# Mutating a minibinder against a phage tail assembly chaperone

The target was a phage tail assembly chaperone from bacteria, or possibly one domain of it.

Target sequence: MQIHTVTGTLPRGIEIGGITYTNFTMREPYLEDLIDAAAQAGGTENGIAFWAEQAVLQLTQVKSVDGQVFNGPFVRSMIKAKADFLALRDAQTRLDMLGNGEPQASEATGI

Starting binder sequence: SNAGNFTDEELLTLVDVFIFMLREAGEVPDDQRVTPEVKRAIVAAMKRYAARHGPPTVAQYANVARAWAERERRRQRAERGGQ

All structures and outcomes here were predicted computationally rather than measured, and real binding may differ.

## Variant 1

The binder was mutated from Y to R at position 61, in helix 3, where the tyrosine had rested against target L31. This variant was predicted to bind far worse than its parent, the starting design, and was dropped. It could not be placed on the target with confidence, probably because a charged side chain was a poor partner for leucine.

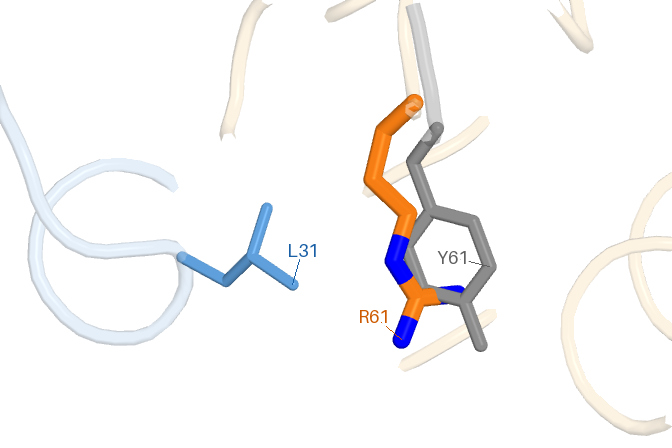
Y to R at position 61 beside target L31, with the old side chain gray, the new one orange and the target blue. In every panel, a dashed line is a polar contact in that particular model; the text counts only contacts that most of the models share.

## Variant 2

Three mutations came together: A to K at position 45 in helix 2, and Y to W at position 61 and W to F at position 68 in helix 3. Binder A45 had no consistent target contact, Y61 lay against target L31, and W68 grazed target A108, T109 and G110. Predicted binding was about the same, so the parent stayed.

Binder W61 still met target L31, suggesting that another aromatic ring could serve there, while K45 and F68 had no lasting partners. Elsewhere, binder F18 gained contact with target L31, and binder V58 lost target Y30.

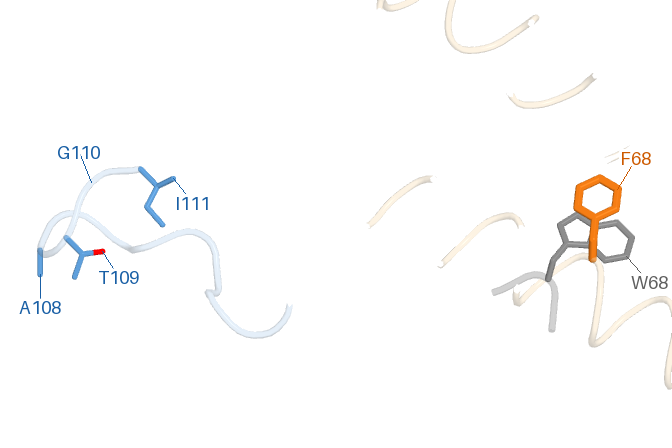
W to F at position 68, with target A108, T109, G110 and I111.

## Variant 3

In helix 2, R to M at position 52 replaced an arginine that formed a salt bridge with target E107. The mutation was predicted to be tolerated, without benefit, and was not kept. Methionine leaned on target I111 instead. Either the salt bridge contributed little or the new nonpolar contact made up for it.

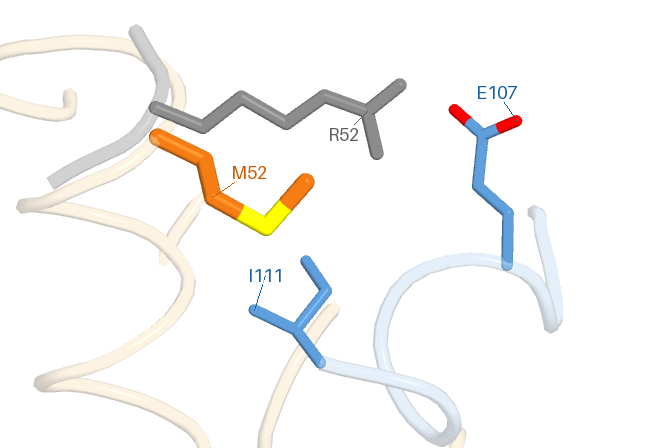
R to M at position 52, with target E107 and I111.

## Variant 4

Y to K at position 61 exchanged the helix 3 ring touching target L31 for a flexible, positively charged side chain. It was predicted to be severely damaging, and the parent was retained. As with arginine, no reliable bound arrangement emerged. Since the tryptophan variant had held up, the position seemed to need a hydrophobic group rather than tyrosine specifically.

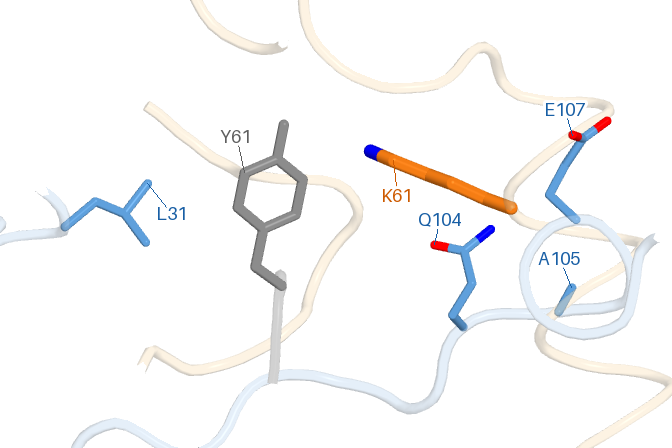
Y to K at position 61, overlaid on the parent's pose, with target L31, Q104, A105 and E107.

## Variant 5

The mutation Q to G at position 60 removed a helix 3 side chain that had no persistent contact with the target. The variant was predicted to bind better and became the parent. Glycine had no persistent contact either, so the contacts did not explain the gain.

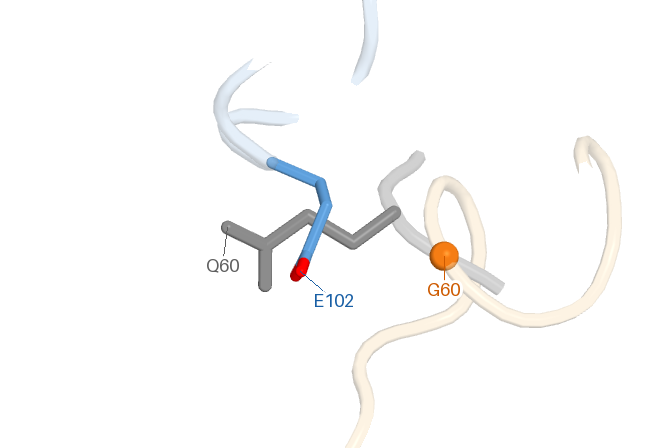
Q to G at position 60, with target E102.

## Variant 6

In the loop before helix 3, P to Y at position 56 replaced a proline that only brushed target L31. The result was predicted to bind worse and was set aside. Tyrosine touched the same leucine just as lightly. The cost may instead have come from losing proline's restraint on the loop backbone.

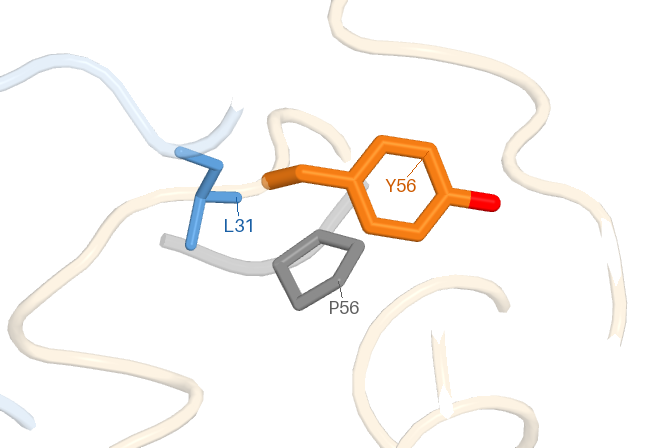
P to Y at position 56, with target L31.

## Variant 7

This variant combined E to D at position 24 in helix 1 with V to T at position 58 and A to I at position 59 in helix 3. In the parent, E24 lay against target W51, hydrogen bonded to it and formed a salt bridge with target R89. Binder V58 nestled among target P29, Y30, L31 and L34, and binder A59 touched target E102. Together the mutations were predicted to be highly damaging, and none was carried forward.

Binder D24 kept both partners but lost the hydrogen bond, T58 retained only target L31, and I59 met target N100 instead of E102. Putting a hydroxyl into the hydrophobic site around position 58 was a plausible cause, though this variant could not separate the three effects.

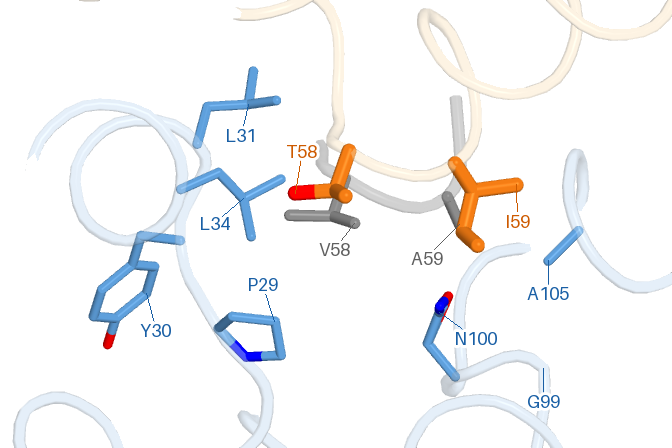
V to T at position 58 and A to I at position 59, with target P29, Y30, L31, L34, G99, N100 and A105.

## Variant 8

E to A at position 24 shortened the helix 1 residue that engaged target W51 and R89. The variant was predicted to bind about as well as the parent, which was kept. Alanine made only glancing contact with target W51, without the hydrogen bond or salt bridge. Those interactions therefore looked dispensable, which pointed toward the helix 3 mutations as the likelier trouble in variant 7.

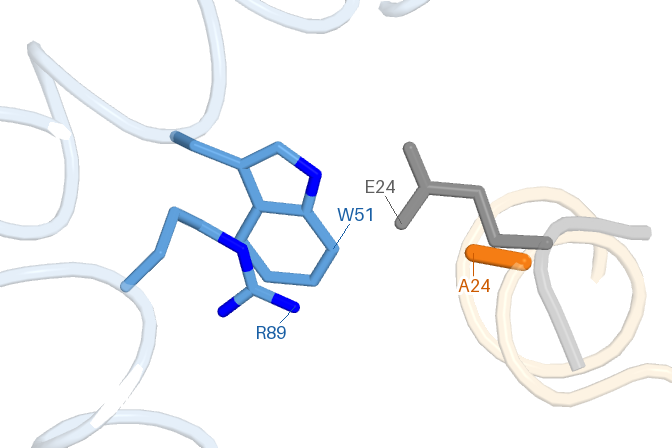
E to A at position 24, with target W51 and R89.

## Variant 9

Helix 3 was mutated from A to R at position 62, where alanine had no regular partner on the target. This was predicted to be advantageous, and the variant became the parent. Arginine formed a salt bridge with target D96 and a hydrogen bond with target N100. Its length and positive charge probably let it use polar groups beyond alanine's reach.

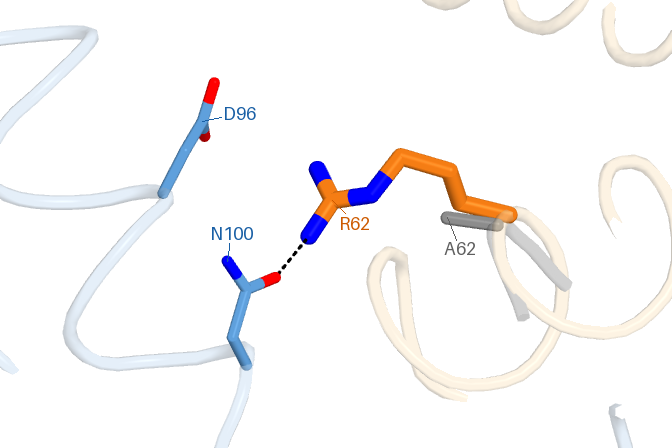
A to R at position 62, with target D96 and N100.

## Variant 10

M to Q at position 21 altered a helix 1 residue that sat against target L34, F50 and W51. The exchange was predicted to be roughly neutral, and the parent stood. Glutamine kept the contact with target W51, gave up the other two and hydrogen bonded to target Q54. The new bond may have balanced the lost hydrophobic packing.

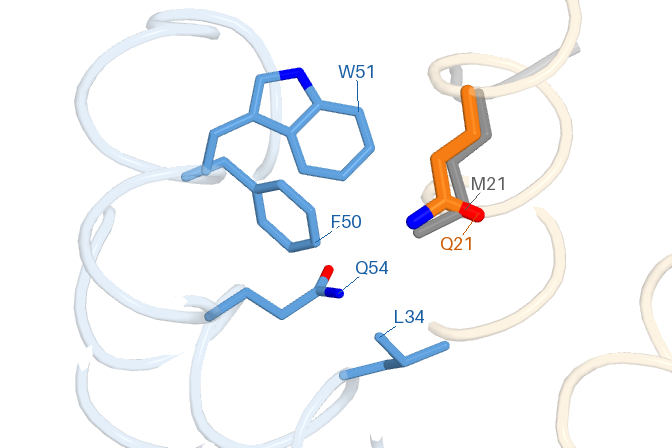
M to Q at position 21, with target L34, F50, W51 and Q54.

## Variant 11

E to Q at position 10 and M to Q at position 21, both in helix 1, were joined by Y to F at position 61 in helix 3. Binder E10 had touched target I35, M21 target L34, F50 and W51, and Y61 target L31. The combination was predicted to bind better, and all three mutations passed into the new parent.

Binder Q10 and F61 kept their predecessors' partners, while Q21 again met target W51 and hydrogen bonded to target Q54. Since Q21 alone had made little difference, the gain may have involved removing the charge at position 10, removing the hydroxyl at position 61, or the mutations acting jointly.

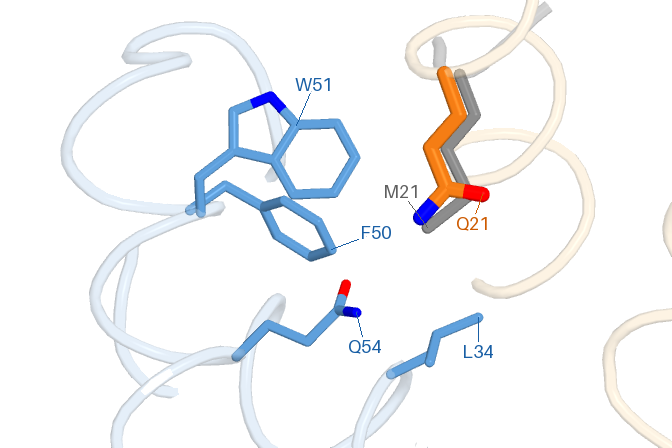
M to Q at position 21 in the combined variant, with target L34, F50, W51 and Q54.

## Variant 12

In helix 1, T to V at position 13 replaced a threonine that skimmed target I35 and A38. Predicted binding hardly changed, and the mutation was not adopted. The similarly shaped valine made the same faint contacts, so the position was probably too peripheral for added hydrophobicity to matter.

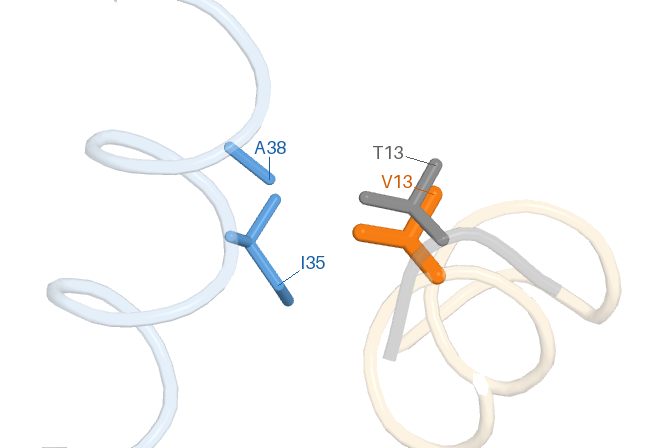
T to V at position 13, with target I35 and A38.

## Variant 13

F to M at position 61 swapped the helix 3 ring lying on target L31 for a flexible nonpolar chain. Methionine was predicted to be tolerated but no improvement, so the parent kept phenylalanine. The contact with target L31 survived, suggesting that hydrophobic character mattered more here than aromaticity.

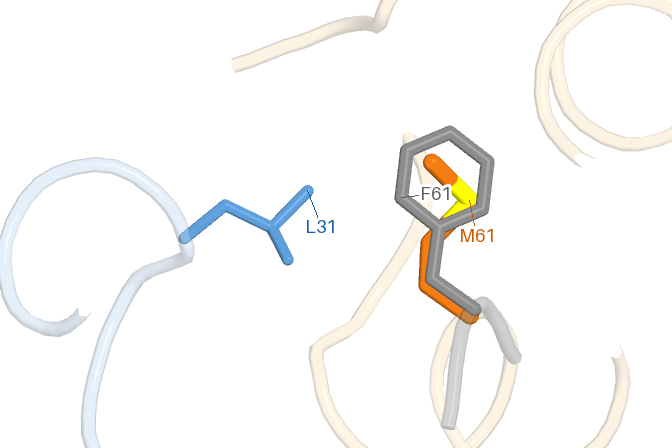
F to M at position 61, with target L31.

## Variant 14

V to L at position 58 enlarged the helix 3 side chain seated among target P29, Y30, L31 and L34. This variant was predicted to bind worse and was discarded. Leucine lost target Y30 while keeping the others, the binder shifted on the target, and binder Q21 lost its hydrogen bond to target Q54. The site appeared to be sized for valine, with extra bulk disturbing contacts as far away as helix 1.

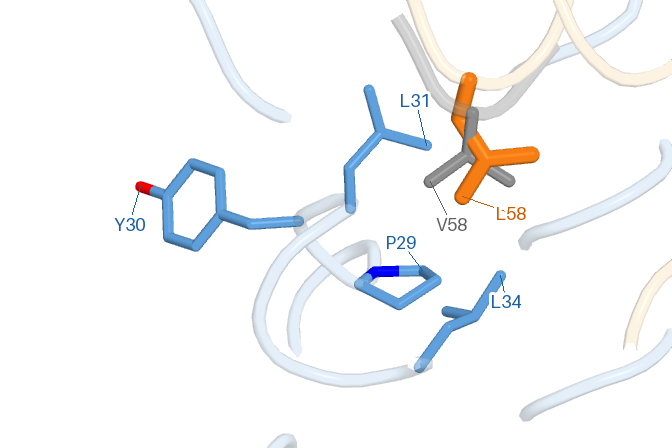
V to L at position 58, with target P29, Y30, L31 and L34.

## Variant 15

Helix 1 was mutated from L to K at position 14, where leucine contacted target L31, L34 and I35. Lysine was predicted to be very damaging, and the parent was unchanged. The prediction gave no dependable placement of the binder, most likely because burying a charge against these aliphatic residues was too costly.

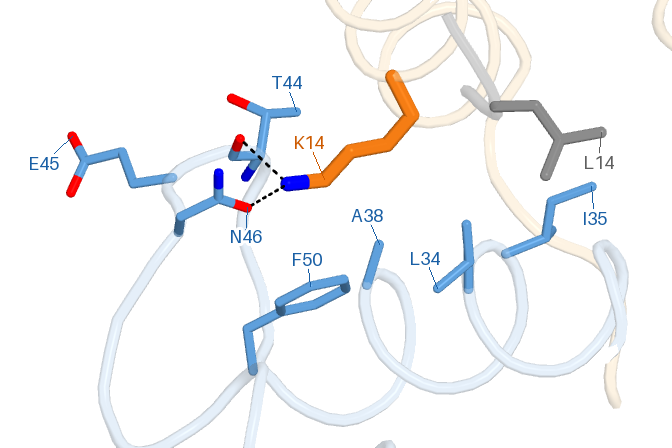
L to K at position 14, with target L34, I35, A38, T44, E45, N46 and F50.

## Variant 16

F to W at position 61 enlarged the helix 3 ring that rested on target L31. The variant was predicted to bind much like the parent and did not replace it. Tryptophan met the same leucine and found no further partner, which may be why its extra size added nothing.

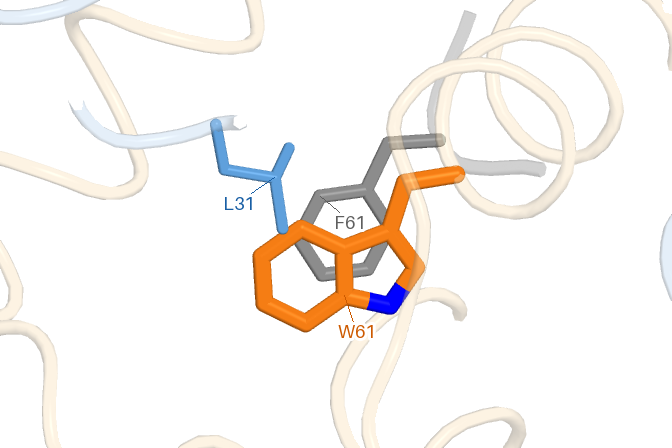
F to W at position 61, with target L31.

## Final design and what the predictions favored

The best design was variant 11, which was predicted to bind far better than the start, with a confidently modelled interface. It carried E to Q at position 10, M to Q at position 21, Q to G at position 60, Y to F at position 61 and A to R at position 62.

Final binder sequence: SNAGNFTDEQLLTLVDVFIFQLREAGEVPDDQRVTPEVKRAIVAAMKRYAARHGPPTVAGFRNVARAWAERERRRQRAERGGQ

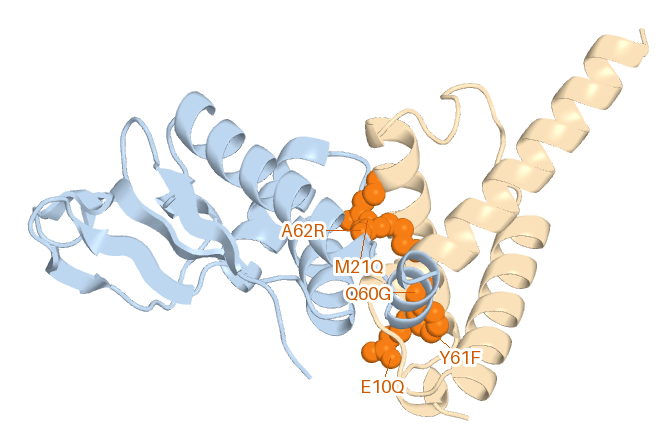
The whole final complex, with the target pale blue, the binder pale orange and side chains that differ from the start as orange spheres.

The predictions favored a binder that covered target L31, L34 and I35 with nonpolar side chains, notably at binder positions 14, 58 and 61. Leucine suited position 14, compact valine suited position 58, and position 61 accepted F, Y, W or M. Binder F6, V17, F18 and F20 extended the hydrophobic face, with F20 reaching target F50 and W51, but these were never mutated.

Around that core, the predictions favored arginine at binder position 62, paired with target D96, along with proline at 56 and, for unclear reasons, glycine at 60. Glutamines at 10 and 21 were favored only as part of a combination, while positions 13, 24 and 52 each tolerated a substitution. The changes to avoid were positive charge at binder positions 14 or 61, tyrosine in place of the loop proline at 56, and a bulkier, or possibly a more polar, side chain at 58.